The target is a bacterial flagellar basal body rod protein N-terminal domain-containing protein: MIDPAKTAISGLKAFGQKTAVVANNIANMNTDGFKKSRAVLEEGRPSGVKVTISQIDTPGSIVSAGDGSGETRETSNVALEEEVVNLITSHHGYSANLQTIKTWDEMTEMVIDLLA

The starting design is a 63-residue minibinder: YFEALSPETQREILEVRRLVEELTRRFGIFMEEVFEAAMAAVRREYGDRGEEALEALRAIRPR

The predicted pose of the binder on its target:
């Protein structure tokens, strides 16, 4: 009875964490040298969802420093389009887990009401 | 069914219900904040070119 709820709570936390990673990437998209991260969600042991956060070290663009010195700088490797897609995907996963939790809560309340 | 459970298990079920209510509220607020930040970034980076992305984000954002 309680295991479906615990699994869904784990999923909710995992997609919340994925969303936080996306938010951090967006906040730093204009930070020179910043390397984006991704949350990878996997089936946890013994149960639930495991989140692994990995930094993606692909280089950003090399651009002029803009002051005529001949120096260069490296932009972040964040692509806003990718972050938007990941946010939408994270919202779908979050919503699916929220619906599971809501269903469990409704079923549990009906059981409690029957016994009351 | 509920009454067949140990008192400790009954307590755990009720605590999980409390956590469900709290987590649902907290994560809803957080998701809204992140959606607002993403829309602001799209407006800043793309201006008029970003209108389709903004519409997609609005369509799925809770309000």
């Amino acid at each position: 009875m309680i295991d479906p709820a615990k699994t869904a709570i784990s999923g909710l936390k995992a997609f919340g964490q994925k969303t936080a990673v996306v938010a951090n990437n967006i906040a730093n998209m204009n930070t020179d040298g910043f390397k984006k991260s991704r949350a990878v969600l996997e089936e946890g042991r013994p149960s639930g969802v495991k989140v692994t956060i990995s930094q993606i070290d692909t280089p950003g663009s090399i651009v002029s420093a803009g002051d005529g010195s001949g120096e260069t700088r490296e932009t972040s490797n964040v692509a806003l389009e990718e972050e938007v897609v990941n946010l939408i995907t994270s919202h779908h996963g979050y919503s699916a887990n929220l619906q599971t939790i809501k269903t469990w809560d409704e079923m549990t309340e009906m059981v409690i009401d029957l016994l009351a | 069914y509920f009454e067949a459970l140990s008192p400790e298990t009954q307590r755990e079920i009720l605590e999980v219900r409390r956590l469900v209510e709290e987590l649902t509220r907290r994560f809803g607020i957080f998701m809204e904040e992140v959606f607002e930040a993403a829309m602001a970034a799209v407006r800043r980076e793309y201006g008029d070119r970003g209108e389709e992305a903004l519409e997609a984000l609005r369509a799925i954002r809770p309000r």

The site is a long, mostly nonpolar stretch of the target's helices. The binder's first helix runs along it, from target Ile2 and Trp104, past Tyr94, to Met29 and Leu80. Its second helix meets target Val84 and Ile88, and its N-terminal loop lies by target Ile112. All structures and binding outcomes here are computed predictions, not measured results.

Each variant is built on the running best, initially the starting design, and compared with it. Changes always refer to binder residues.

## Variant 1: A38L

A38L ranks lower. Ala38, in the first helix, just grazes target Ile26 and Leu87. Leucine may be too large here, but the variant has no reliable model to confirm this.

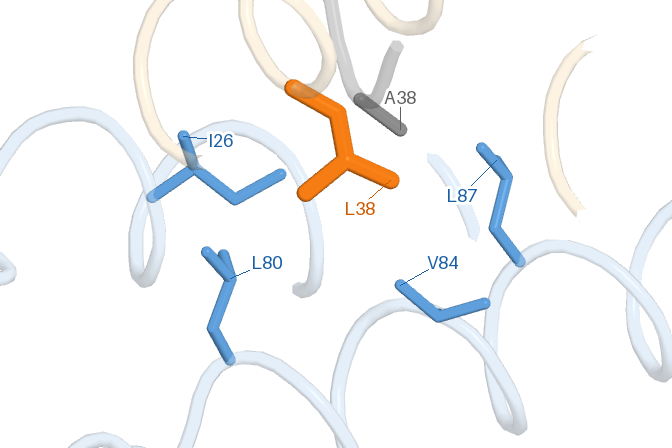
A38L near target Ile26 and Leu87, with the old side chain gray, the new one orange and target residues blue. The close-ups each come from a single predicted structure, whose polar contacts are dashed; the text follows the consensus of the predictions, so the two can differ.

## Variant 2: A38M+L57F

A38M+L57F is predicted to bind more weakly. It enlarges both Ala38 and Leu57, a second-helix residue resting on target Val84. The new pose is uncertain, and neither change can be blamed alone, though crowding at position 38 would again fit.

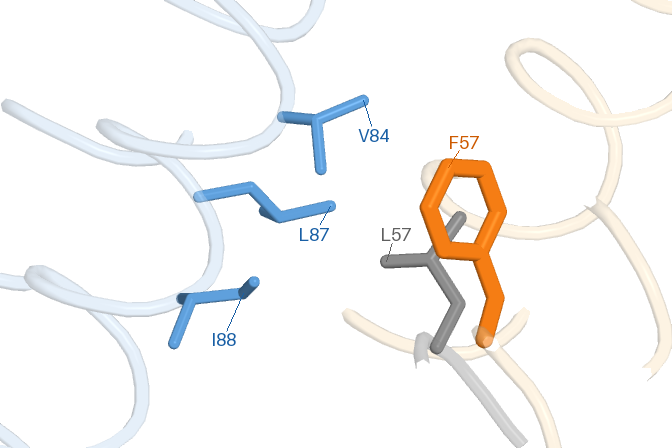
L57F beside target Val84, Leu87 and Ile88.

## Variant 3: L14V

L14V ranks about the same and is not kept. Leu14, in the first helix, has no consistent target contact, which may explain the indifference. The valine cannot be placed with confidence.

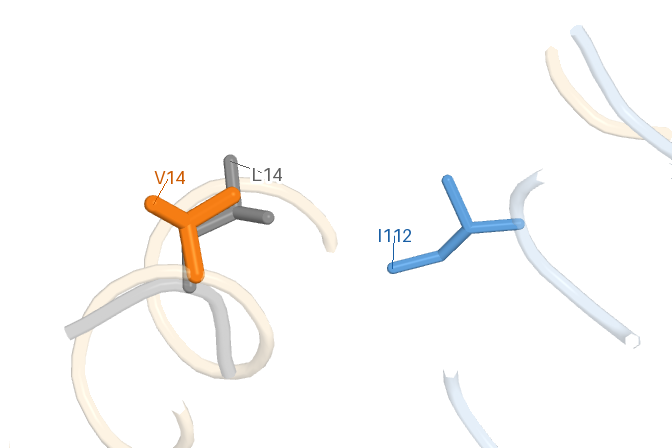
L14V shown with target Ile112.

## Variant 4: F27W

The predicted effect of F27W is neutral. Phe27, midway along the first helix, lies against target Tyr94. Another aromatic ring may serve equally well, although its contacts are unresolved. Phenylalanine stays.

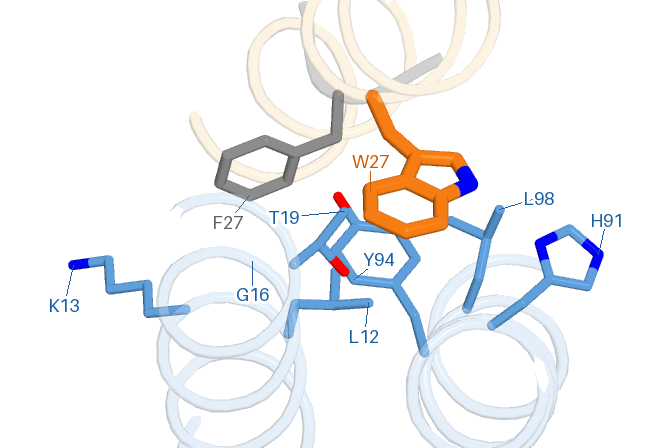
F27W among target Gly16, Thr19, His91 and Tyr94.

## Variant 5: E3K+E45D

The calculation disfavors E3K+E45D. Binder Glu3, in the loop, only brushes target Leu115, whereas Glu45, in the first helix, contacts target Met29 and Leu80 and hydrogen-bonds to Asn30. A shorter aspartate might not reach these partners, but the pose is uncertain and the charge reversal at position 3 could also matter.

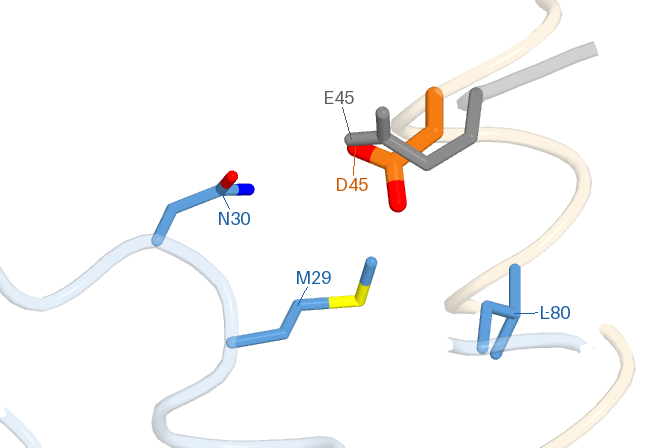
E45D laid onto the earlier design's pose, near target Met29, Asn30 and Leu80.

## Variant 6: T24Y+P62N

T24Y+P62N scores below the running best. Thr24, in the first helix, sits against target Leu98, and Pro62, in the binder's tail, lightly touches target His91. A bulky tyrosine or a looser tail could be responsible, and no dependable pose distinguishes them.

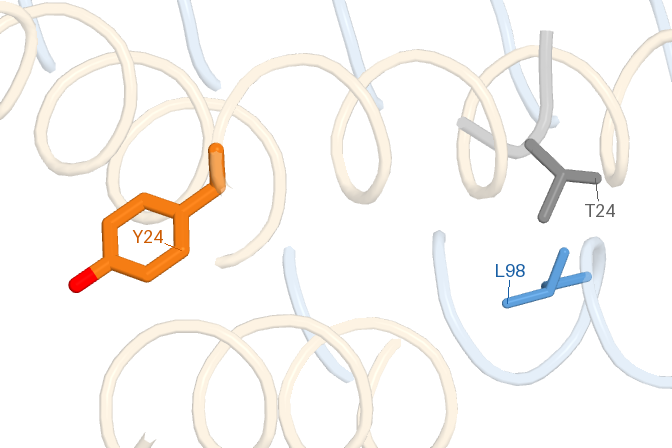
T24Y laid onto the earlier design's pose, beside target Leu98.

## Variant 7: L23Q

L23Q leaves the ranking essentially unchanged. Leu23, in the first helix, presses against target Ile9, while glutamine only skims Ile9 and Lys13. That nonpolar contact seems to contribute little in this design. Leucine is retained.

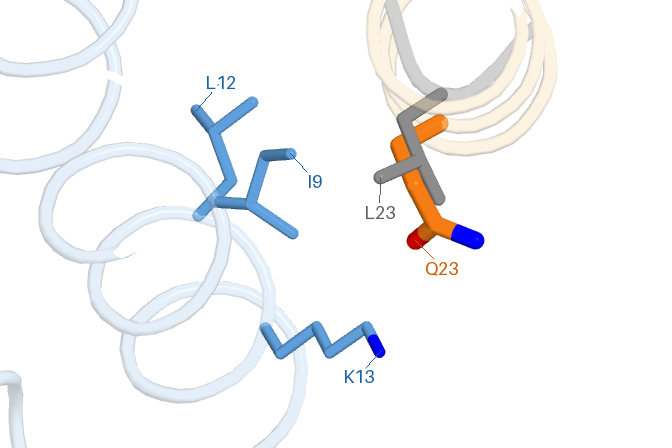
L23Q near target Ile9, Leu12 and Lys13.

## Variant 8: F30L+R63P

F30L+R63P is predicted to bind more tightly and becomes the running best. Leu30, in the first helix, covers target Thr19 and Ala20 as phenylalanine did. The terminal residue 63 makes no lasting contact in either form.

Elsewhere, binder Ile13 gains target Thr108, binder Leu23 gains a backbone hydrogen bond to target Tyr94, and binder Met31 trades target Thr19 for Leu87. Binder Val16 and Arg17 lose their packing against target Ile2 and Trp104, respectively. The smaller leucine may let the helix settle differently, but the credit belongs to the pair.

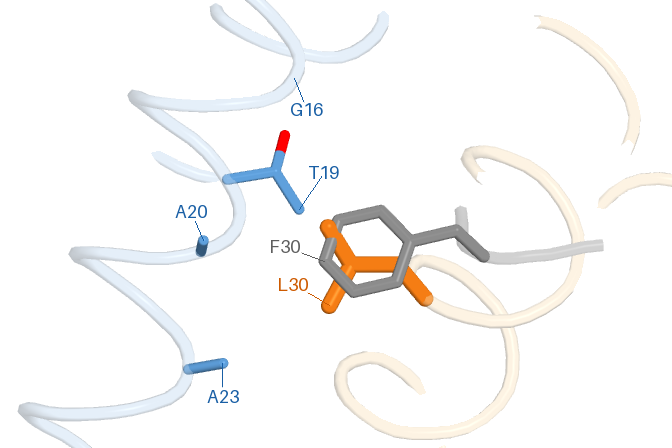
F30L facing target Gly16, Thr19, Ala20 and Ala23.

## Variant 9: Y1S

Y1S ranks far higher and is carried forward. Tyr1, at the start of the binder's loop, leans on target Val111. Serine instead makes backbone-to-backbone hydrogen bonds with target Ile112 and Leu115, and also bonds to the backbone of Ala116.

Binder Ala4, Leu5 and Val16 gain contacts with target Leu115, Ile112 and Ala5, respectively. A small residue plausibly lets the loop approach the end of the target helix, where backbone groups are free to take partners.

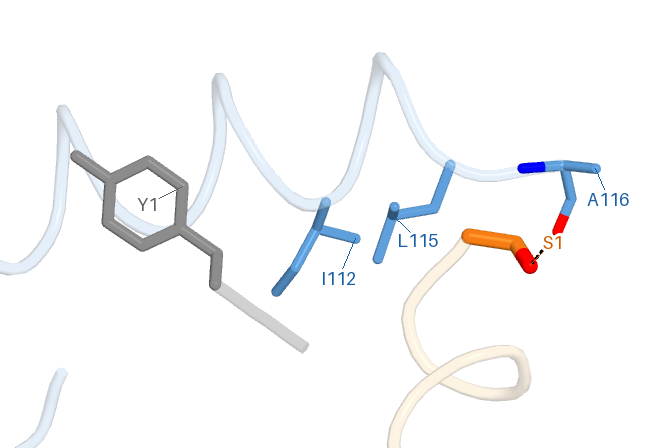
Y1S with the old binder laid onto the new pose, near target Ile112, Leu115 and Ala116.

## Variant 10: L19F

For L19F, the predicted effect is negative. Both side chains reach target Ile9 from the first helix. Binder Val34 gains target Thr19, while binder Val16 loses target Ala5, suggesting that the ring disturbs how the helix sits.

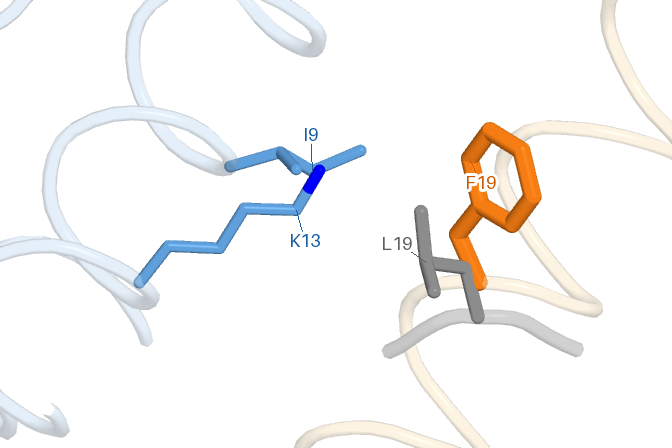
L19F beside target Ile9 and Lys13.

## Variant 11: A41K

A41K is predicted to bind far more weakly. Ala41, in the first helix, fits against target Met29 and Leu80, whereas lysine meets Ile26 and Met29. At the binder's opposite end, Ser1 loses its bond to target Ala116, and Ala4 and Leu5 lose target Leu115. A long, charged side chain probably suits this nonpolar patch poorly and may displace the whole binder.

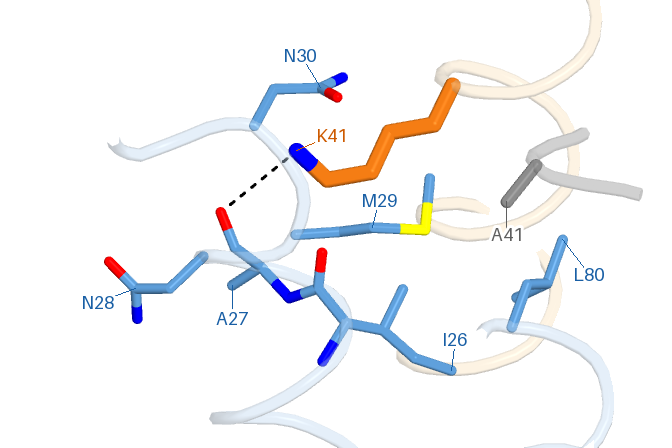
A41K among target Ile26, Met29 and Leu80.

## Variant 12: S1P

S1P scores about level with the running best. Proline rests against target Leu115 and Ala116 in place of serine's hydrogen bonds. Compact packing apparently compensates, so those bonds may not be essential. Serine stays.

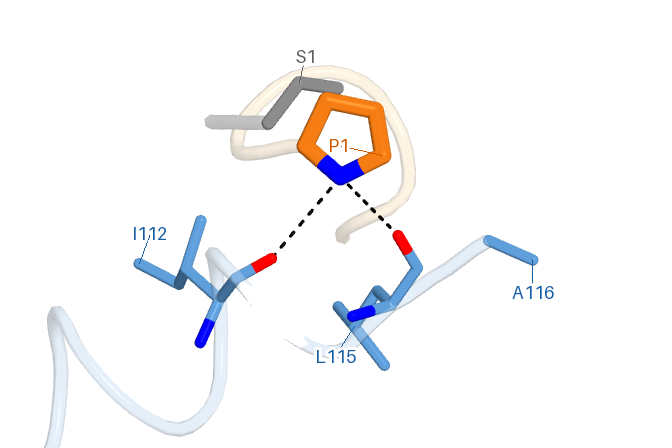
S1P near target Ile112, Leu115 and Ala116.

## Variant 13: F2L+L5P

F2L+L5P is neither favored nor disfavored, and is not kept. In the loop, Phe2 contacts target Ile112, and Leu5 contacts target Ile112 and Leu115. Their replacements only graze this patch, and binder Ser1 loses its hydrogen bonds. The contacts do not explain why the ranking holds.

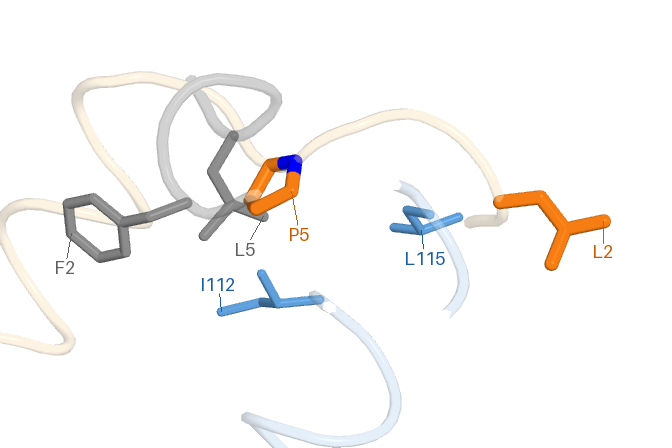
F2L+L5P beside target Ile112 and Leu115.

## Variant 14: A53M

A53M is favored by the calculation and becomes the running best. Ala53, in the second helix, has no stable partner, but methionine reaches target Glu81. Its long, flexible side chain probably adds packing against the nonpolar stem of that glutamate.

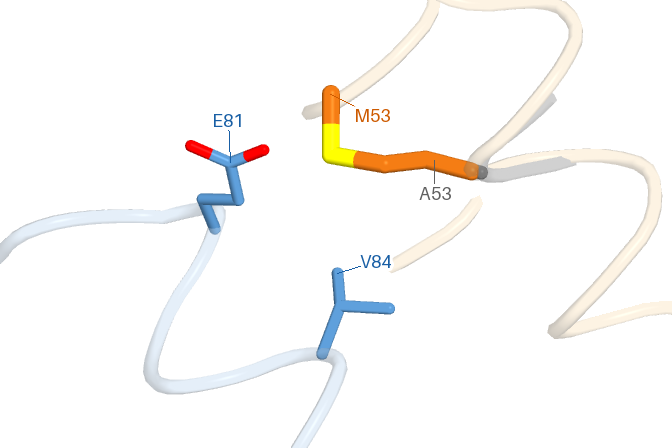
A53M near target Glu81 and Val84.

## Variant 15: L19M+A56I

L19M+A56I ranks lower. Met19 keeps leucine's contact with target Ile9, and Ile56, in the second helix, presses on target Ile88, which alanine hardly reached. Binder Met53 gains target Val84, but binder Ile60 loses target Leu87. Added contact is thus no guarantee of improvement, and either change could be the cause.

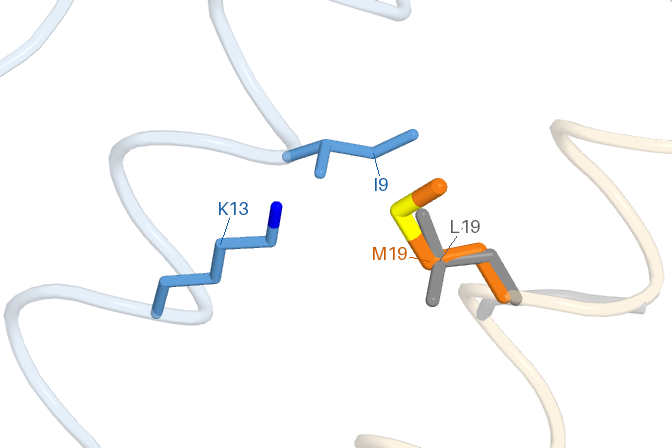
L19M beside target Ile9 and Lys13.

## Variant 16: V16I

V16I makes no clear difference to predicted binding. Val16, in the first helix, already contacts target Ala5, Ile9 and Trp104, and isoleucine adds Ile2. There seems to be room for the extra carbon but little reward, so valine remains.

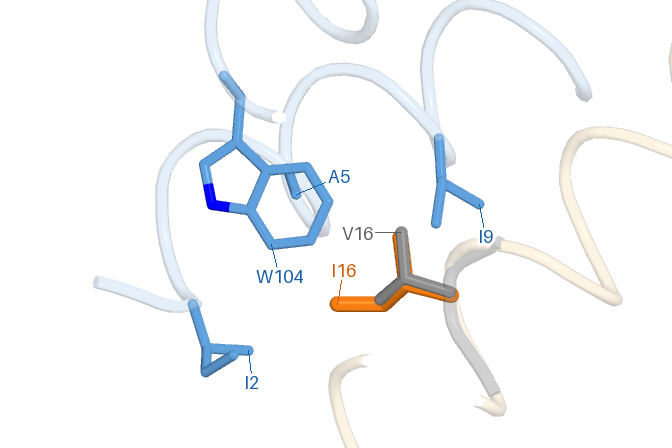
V16I among target Ile2, Ala5, Ile9 and Trp104.

## Variant 17: E12D

E12D scores below the running best. Both acids touch target Ile2 from the first helix, but binder Thr24 loses its packing against target Tyr94. Shorter reach may matter, since Glu12 forms a salt bridge with target Lys6 in the starting design. That bridge is not seen in the running best, however, so the cause is unclear.

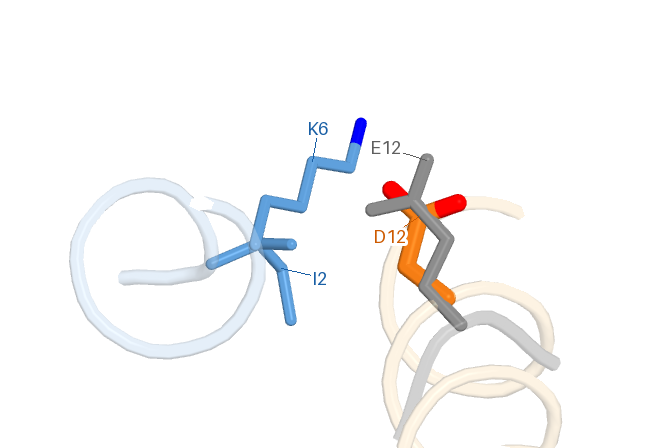
E12D near target Ile2 and Lys6.

## What this target wants

The overall best design carries Y1S+F30L+A53M+R63P, ranks far above the start and has a confidently predicted interface: SFEALSPETQREILEVRRLVEELTRRFGILMEEVFEAAMAAVRREYGDRGEEMLEALRAIRPP

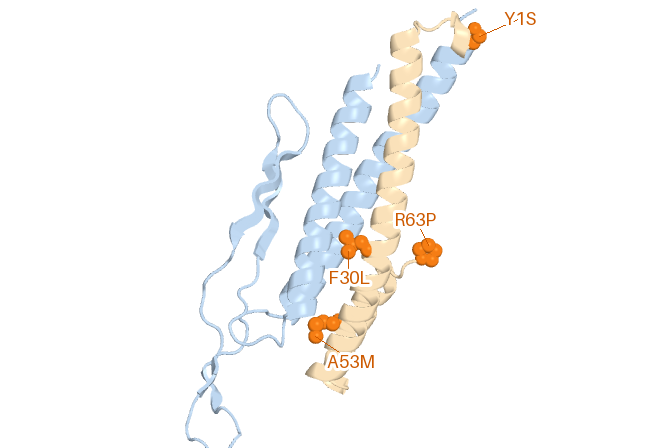
The final complex, with the target pale blue, the binder pale orange and side chains that differ from the start as orange spheres.

The predictions favor a long, mostly nonpolar helical face. Binder Ile13, Val16, Leu19 and Val20 cover the region around target Ile9 and Trp104. Binder Thr24 and Phe27 meet target Tyr94, while binder Met31, Val34 and Ile60 gather around target Leu87. Binder Arg17 adds salt bridges to target Asp105 and Glu109. Several of these positions are never varied, so their roles rest on modelled contacts alone.

On the binder, the calculation prefers a compact serine or proline at position 1, methionine over alanine at 53, leucine over phenylalanine at 19, and glutamate over aspartate at 12. Leu30 and Pro63 are favored as a pair. The substitutions tried at positions 2, 5, 14, 16, 23 and 27 are tolerated without gain.

The predictions argue against replacing the small alanines at binder positions 38 and 41 with larger residues, above all lysine at 41, facing target Met29 and Leu80. Evidence for keeping binder Thr24, Glu45, Ala56 and Leu57 is less direct, because each is changed only alongside another residue.